The target is a cyclic nucleotide-binding domain-containing protein from a Nitrospinota bacterium.

Target sequence: MRSIRVKKGDVVFAEGSISDAFYIILDGHFEISKLDSLGNKRLIGTLRPNEFFGEMGLITGESRTATVKALSHGELLIFSHDEFNDLLNKKPKFLRPILRVMAKRLSDSLPQAK

Starting binder sequence: MNLSMIELLQIIVRILEIFLEAIRNARSKEDPIENLRDGRDLAKDQLEEFKEEKPDDEDAREVIDEMMEIIDDLTDKRVKKLRRQ

The two are predicted to dock like this:
């Protein structure tokens, strides 16, 4: 894996794009947002150092369900699909945090009126 | 060496989706806590069956055990939420 630097305002990935990478935040703050049915931006939340994102689509096979944008200068570790799989194989204890975040994110998206 | 970790996670996520459907159905049922606990039990039964298919795969068995714990934690948190409103 490798790291990249981002600047305030950089879009890491956009809603609807292909899910091809997993990210760990080394530094900076990031926002997660979606478009509502009227095309207006809805802030879902923010992410901080040591948090991660992008796991959902790699596991489910679906496109990005939200946009992630840098709110500050930052630094990200980037894992390709194969590197993410290799990370999980080499560090099985990392699976628990990933499963917990996935379960929370899936649970939070469920109610239909969800 | 058999399954990649992503393939293992895909199977476990499928089981998690069954549990999460029970959560969705609980909101539309007369006894949502009982329905939630039934969904938990169904998901854990399927995970236990999956674990029995992997007697020699310690990593898979550990991941399955972690998922059972996650389902228990989510159930406990959801029960607390339902009891408040």
């Amino acid at each position: 894996m490798r790291s990249i630097r981002v600047k305030k305002g950089d879009v890491v990935f956009a809603e609807g794009s292909i899910s091809d990478a997993f990210y760990i935040i080394l530094d900076g703050h990031f926002e997660i947002s979606k478009l509502d049915s009227l095309g207006n931006k809805r802030l879902i939340g923010t992410l901080r150092p040591n948090e991660f994102f992008g796991e959902m689509g790699l596991i489910t096979g679906e496109s990005r369900t939200a946009t992630v944008k840098a709110l500050s200068h930052g630094e990200l570790l980037i894992f390709s699909h194969d590197e993410f799989n290799d990370l999980l194989n080499k560090k099985p204890k990392f699976l628990r945090p990933i499963l917990r975040v996935m379960a929370k994110r899936l649970s939070d998206s469920l109610p239909q009126a969800k | 060496m058999n399954l990649s970790m992503i393939e293992l996670l895909q199977i476990i996520v499928r089981i998690l989706e069954i549990f999460l459907e029970a959560i969705r159905n609980a909101r539309s049922k007369e006894d949502p806590i009982e329905n939630l606990r039934d969904g938990r039990d169904l998901a854990k039964d399927q995970l236990e069956e999956f674990k029995e298919e992997k007697p020699d795969d310690e990593d898979a068995r550990e991941v399955i055990d972690e998922m059972m714990e996650i389902i228990d934690d989510l159930t406990d948190k959801r029960v607390k939420k339902l009891r408040r409103q």

Every structure and every binding outcome described here was computed from modeled complexes of the two proteins; none was measured.

The first mutant carried R78F, on the binder's third helix. With R78F, the predicted affinity of the binder for the target rose sharply. The starting design had no reliably modeled placement on the target, so R78 had no contacts to compare. In the new model, F78 lightly touched the target's L110. An aromatic ring probably suits a leucine better than a charged arginine does, though so slight a contact hardly explains so large a gain. F78 was carried forward in the running best.

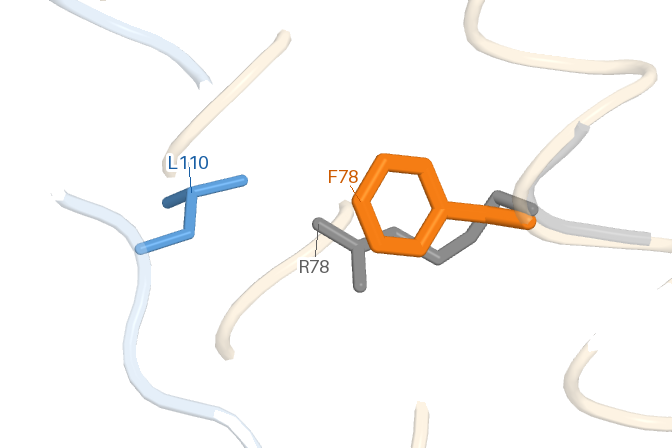
Close-up of R78F near target residue L110, with the old side chain gray, the new one orange and the target blue, and the old binder laid onto the new pose. These views use one predicted model apiece and draw its polar contacts as dashes; a bond that most other predictions lack is treated as absent in the text.

The next mutant combined L20I + R27H + I70V. For L20I + R27H + I70V, predicted binding to the target was far lower. In the running best, L20 on helix 1 lay against the target's L106, S107 and L110. R27, farther along that helix, touched A113 and its side chain hydrogen-bonded to that residue's backbone. I70 on helix 3 nestled among L99, R100 and A103. The mutant could not be placed with confidence, so its new contacts are unknown, and the loss cannot be divided among the three mutations. The running best was kept.

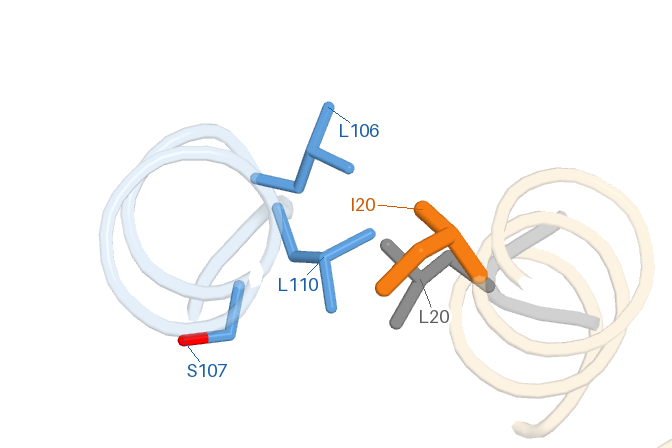
Close-up of L20I near target residues L106, S107 and L110.

Then came M5I + L16H + E17F, all on helix 1. With the running best as the baseline, M5I + L16H + E17F greatly lowered predicted affinity for the target. M5 had covered L88, N89 and L95, L16 had rested on A103, and E17 had only grazed T60 and L106. No trustworthy placement emerged for the mutant. Polar H16 may have suited A103 poorly, but no single mutation was isolated. None was kept.

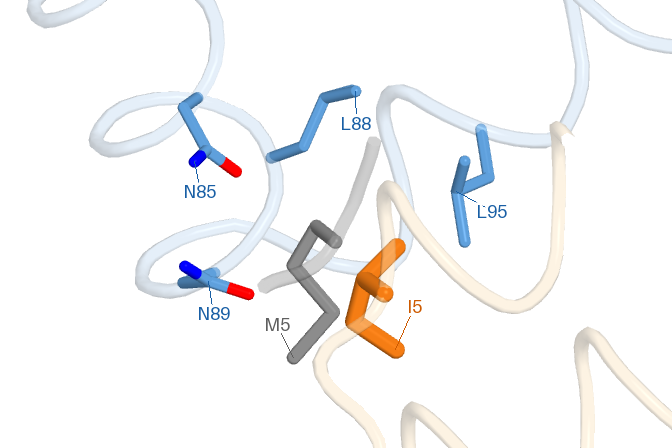
Close-up of M5I near target residues N85, L88, N89 and L95.

V63N was tried alone on helix 3. Bearing the V63N substitution, the binder was predicted to bind the target far more weakly. V63 had sat against the target's L95, a contact between two nonpolar side chains. N63 brought a polar amide to that spot, which probably suits a leucine poorly. The model gave no dependable placement from which to read new contacts. V63 stayed.

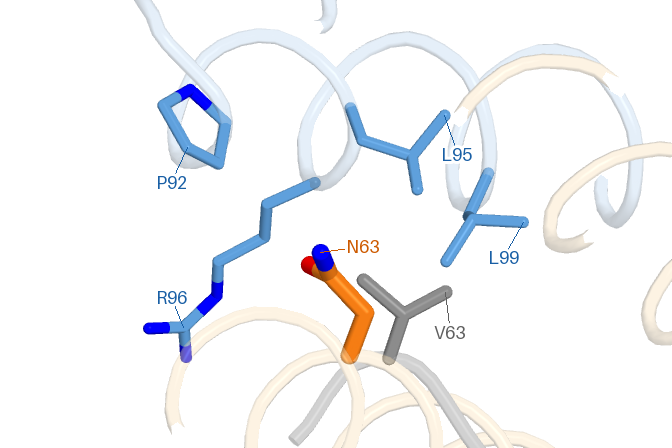
Close-up of V63N near target residues P92, L95, R96 and L99.

The next mutant had I6F, near the start of helix 1. With I6F, the predicted affinity of the binder for the target fell. I6 had touched H81, F84 and N85; F6 kept all three and added L58, I59 and L88. Elsewhere, M5 gained a hydrogen bond from its backbone to N89, L9 reached L99, and L16 reached L106. The contacts therefore do not explain the drop, and more contact did not mean stronger predicted binding. I6 remained in the running best.

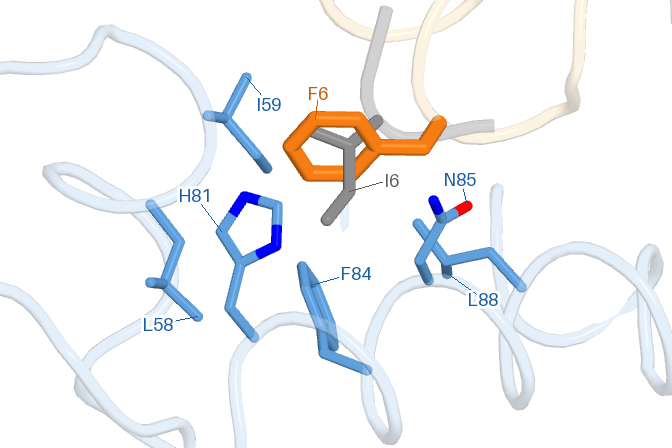
Close-up of I6F near target residues L58, I59, H81, F84, N85 and L88.

D59E lengthened an acidic side chain on helix 3. For D59E, predicted binding to the target was lower. Both D59 and E59 rested on P92. M5 gained a backbone hydrogen bond to N89, while I6 exchanged H81 for I59. With the charge unchanged and the local contact preserved, these shifts offer no clear reason for the loss. D59 was retained.

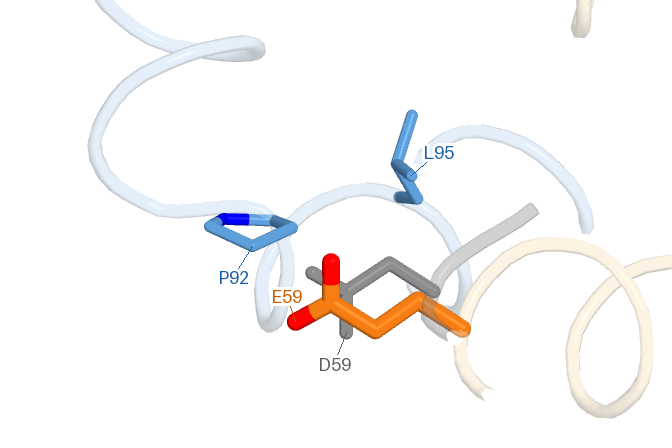
Close-up of D59E near target residues P92 and L95.

Three helix 1 mutations followed together: I6A + L20W + R24K. With the running best as the baseline, I6A + L20W + R24K greatly lowered predicted affinity for the target. I6 had met H81, F84 and N85, L20 had covered L106, S107 and L110, and R24 had leaned on P111. The model did not settle on a believable placement. A6 offers much less nonpolar surface than I6, a plausible contributor, but the mutations were never separated. All three were dropped.

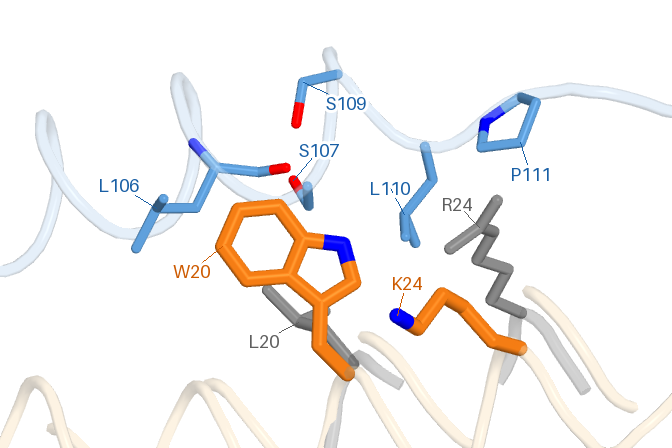
Close-up of L20W and R24K near target residues L106, S107, S109, L110 and P111, with the mutant laid onto the earlier design's pose.

On helix 3, the next mutant joined M67L + I70F + K81H. Bearing the M67L + I70F + K81H substitutions, the binder was predicted to bind the target far more weakly. M67 had pressed on L99, I70 had contacted L99, R100 and A103, and K81 had lightly met Q112. The new complex was too uncertain to supply replacement contacts. F70's extra bulk may have been hard to accommodate, though its share of the loss is unknown. The running best did not change.

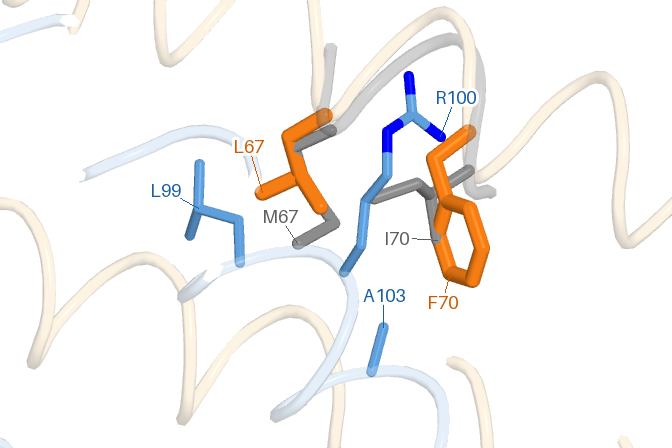
Close-up of I70F and M67L near target residues L99, R100 and A103.

R24A removed a long, charged side chain from helix 1. With R24A, the predicted affinity of the binder for the target stayed about where it was. R24 had touched P111; A24 had only a slight contact with L110. The arginine's charge and length therefore seemed to contribute little here. With no clear gain, R24 was kept.

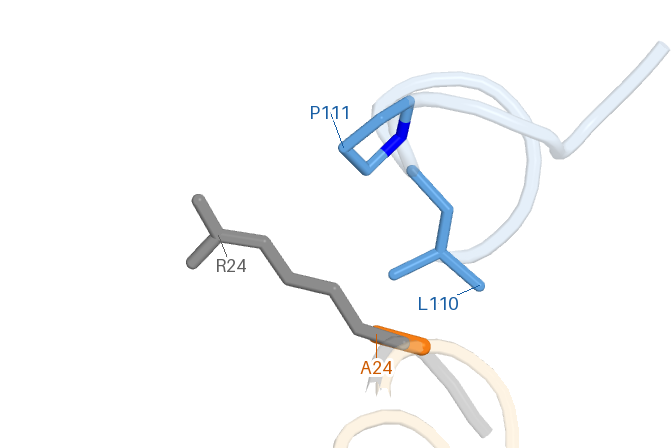
Close-up of R24A near target residues L110 and P111.

The next mutant carried I6V + L9F + D59S. For I6V + L9F + D59S, predicted binding to the target was far lower. I6 had contacted H81, F84 and N85, L9 had bridged I59 and L95, and D59 had rested on P92. With no secure placement for the mutant, what replaced those contacts is unknown. V6 is smaller than I6 and may have filled its site less well, but the result belongs to the whole group. The running best stood.

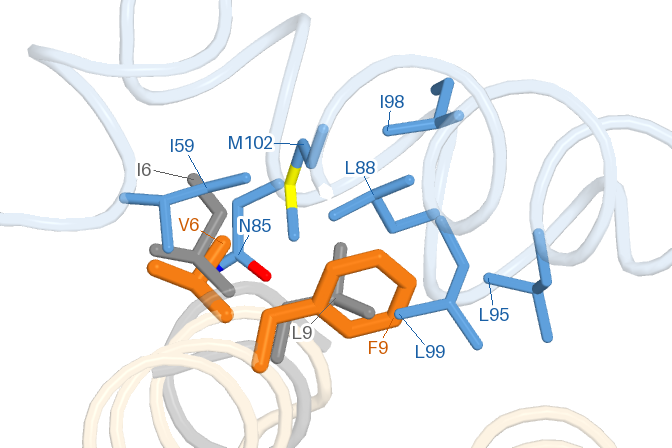
Close-up of L9F and I6V near target residues I59, N85, L88, L95, I98, L99 and M102.

V13Y placed a large aromatic side chain in the middle of helix 1. With the running best as the baseline, V13Y lowered predicted affinity for the target. V13 had touched M102; Y13 kept that contact and added M56, T60 and L106. L16 also gained L106 and V63 gained L99, while L20 lost S107. Tyrosine's bulk may have carried a cost, but the contact list does not show one. V13 was retained.

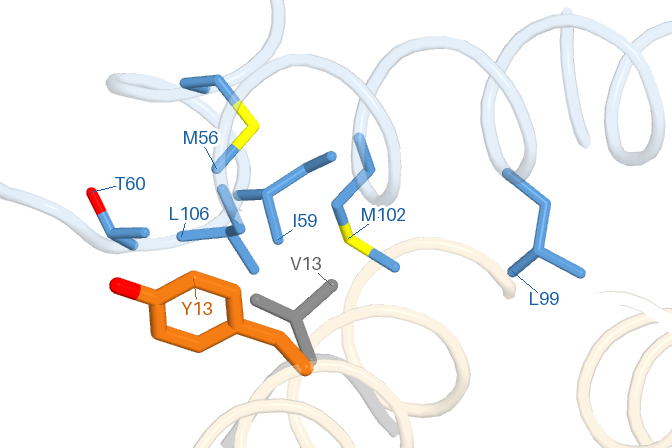
Close-up of V13Y near target residues M56, I59, T60, L99, M102 and L106.

The next mutant combined M5F + L9V + L74Y. Bearing the M5F + L9V + L74Y substitutions, the binder was predicted to bind the target less strongly. On helix 1, F5 kept L95 and gained P92 but lost L88 and N89, while V9 kept L95 and lost I59. On helix 3, L74 had only brushed S107; Y74 contacted A103 and S107, and its side chain hydrogen-bonded to the backbone of K104. L16 also gained L106, and E69 formed a salt bridge with R100. Against that, I6 lost H81, R24 lost P111 and E66 lost L99. The lost contacts may have outweighed the new ones, but no mutation can be singled out. None was carried forward.

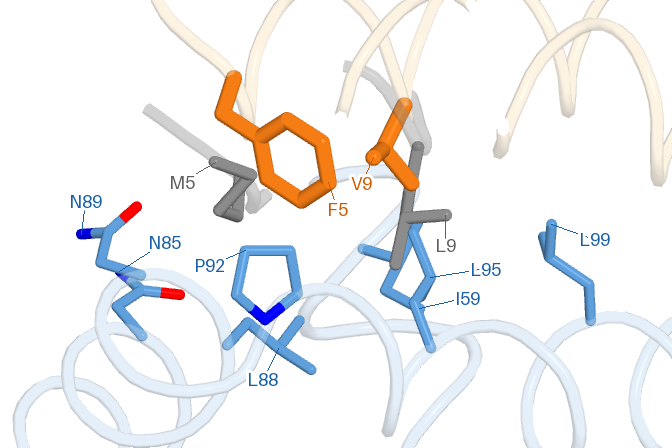
Close-up of M5F and L9V near target residues I59, N85, L88, N89, P92, L95 and L99.

I6R + L9Q + E66V changed two helix 1 positions and one on helix 3. With I6R + L9Q + E66V, the predicted affinity of the binder for the target fell sharply. I6 had met H81, F84 and N85, and L9 had met I59 and L95. E66 had formed salt bridges with R96 and R100 while touching L99. The mutant's position on the target was left unresolved. V66 cannot form those salt bridges, a likely handicap, but the two polar replacements arrived with it. The running best was unchanged.

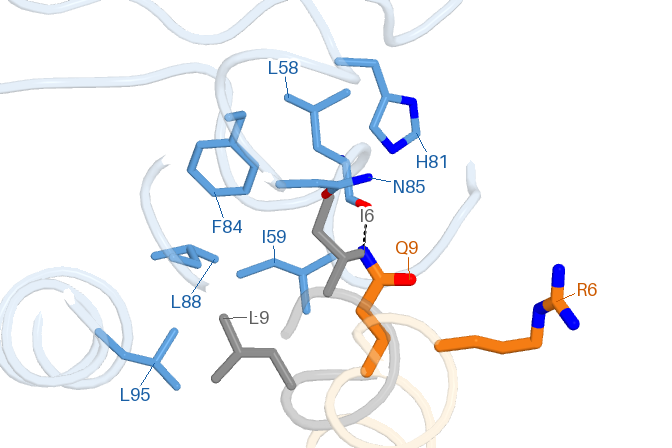
Close-up of L9Q and I6R near target residues L58, I59, H81, F84, N85, L88 and L95.

Next came I6F + R27F + D73E. For I6F + R27F + D73E, predicted binding to the target was higher. F6 kept H81, F84 and N85 and added L58, I59 and L88. F27 gave up R27's contact and hydrogen bond with A113 for a light touch on P111. On helix 3, D73 had no lasting target contact, whereas E73 formed a salt bridge with R100. M5 gained a backbone hydrogen bond to N89, R24 gained L110, and L9 exchanged L95 for L99. The new salt bridge may have helped, since opposite charges attract, but the credit stays with the group: I6F alone had scored lower earlier. F6, F27 and E73 all entered the running best.

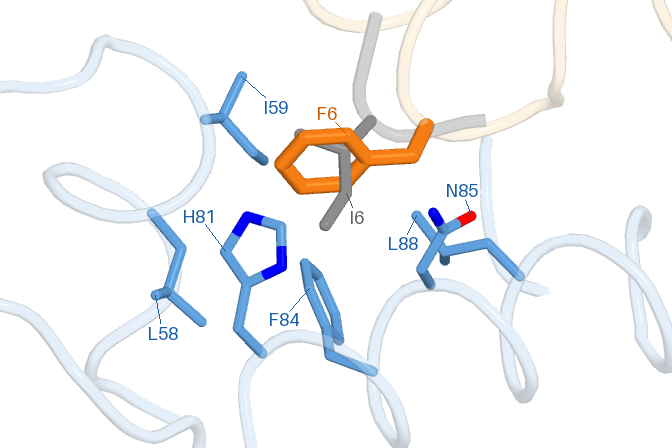
Close-up of I6F near target residues L58, I59, H81, F84, N85 and L88.

Starting from that new sequence, a mutant took F6W + V13I + E66Q. With the running best as the baseline, F6W + V13I + E66Q greatly lowered predicted affinity for the target. F6 had covered L58, I59, H81, F84, N85 and L88, V13 had touched I59 and M102, and E66 had held its salt bridges with R96 and R100 as well as contact with L99. No convincing placement was found for the mutant. Q66 lacks the negative charge that paired with the two arginines, a possible reason, though W6 and I13 changed too. F6, V13 and E66 stayed.

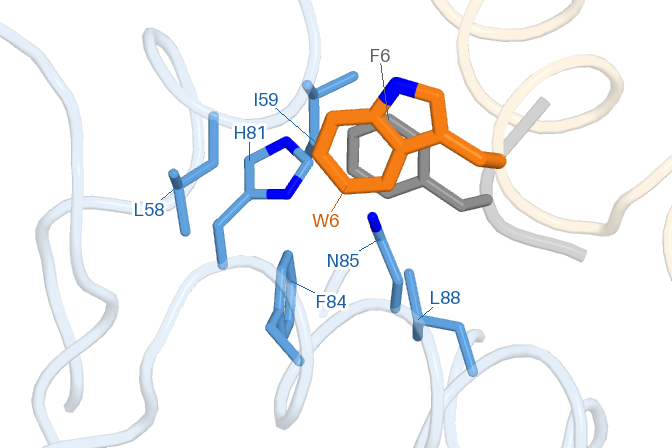
Close-up of F6W near target residues L58, I59, H81, F84, N85 and L88.

The following mutant carried I12L + K81Q + R84A. Bearing the I12L + K81Q + R84A substitutions, the binder was predicted to bind the target more strongly. On helix 1, L12 kept I12's contact with L99. Near the end of helix 3, K81 had hydrogen-bonded to Q112, while Q81 only skimmed Q112, A113 and K114. Neither R84 nor A84 had a lasting target contact. L16 gained L106, and E66 exchanged L99 for R100. Removing K81's positive charge near the target's K114 may have eased repulsion, but the three mutations were not separated. All were carried forward.

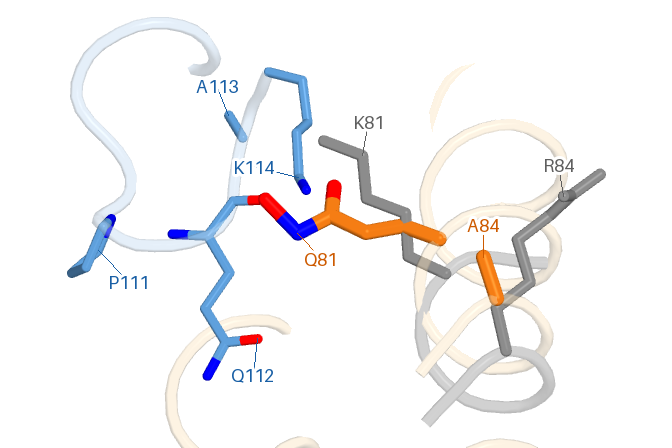
Close-up of K81Q and R84A near target residues P111, Q112, A113 and K114.

This last mutant was the overall best, with predicted binding far stronger than the starting design's. It combined I6F, I12L, R27F, D73E, R78F, K81Q and R84A.

Final binder sequence: MNLSMFELLQILVRILEIFLEAIRNAFSKEDPIENLRDGRDLAKDQLEEFKEEKPDDEDAREVIDEMMEIIDELTDKFVKQLRAQ

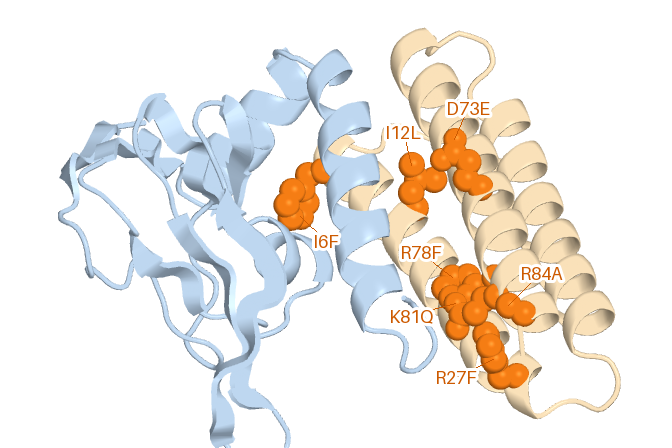
The whole final complex, with the target pale blue, the binder pale orange and the side chains that differ from the start shown as orange spheres.

For this target, the predictions favor a binder with a nonpolar face on helix 1 and a mixed nonpolar and acidic face on helix 3. On helix 1, M5, F6, L9, V13, L16 and L20 cover a largely nonpolar stretch of the target running from L58 and F84 through L95 and M102 to L110. On helix 3, V63, M67 and I70 meet L95, L99 and A103, while E66, E69 and E73 supply negative charge to R100, with E66 also reaching R96. F78 adds an aromatic contact at L110.

The clearest warning concerns position 63, where a polar asparagine alone cost a great deal of predicted binding. Single changes also argue for keeping V13 over tyrosine and D59 over glutamate, even where contacts were kept or gained. Position 24 looks tolerant, since alanine did about as well as arginine. Position 78 favors phenylalanine over arginine.

Other lessons are less certain. Losing the acid at 66 coincided with large losses twice, always alongside other mutations, so keeping it is prudent. Phenylalanine at 6 was unfavorable alone but part of a successful group, so its value may depend on its surroundings. Likewise, F27, L12, E73, Q81 and A84 are supported only as members of their groups. Above all, adding contacts is not a sufficient goal: I6F and V13Y each touched more of the target, yet alone each was predicted to bind less well.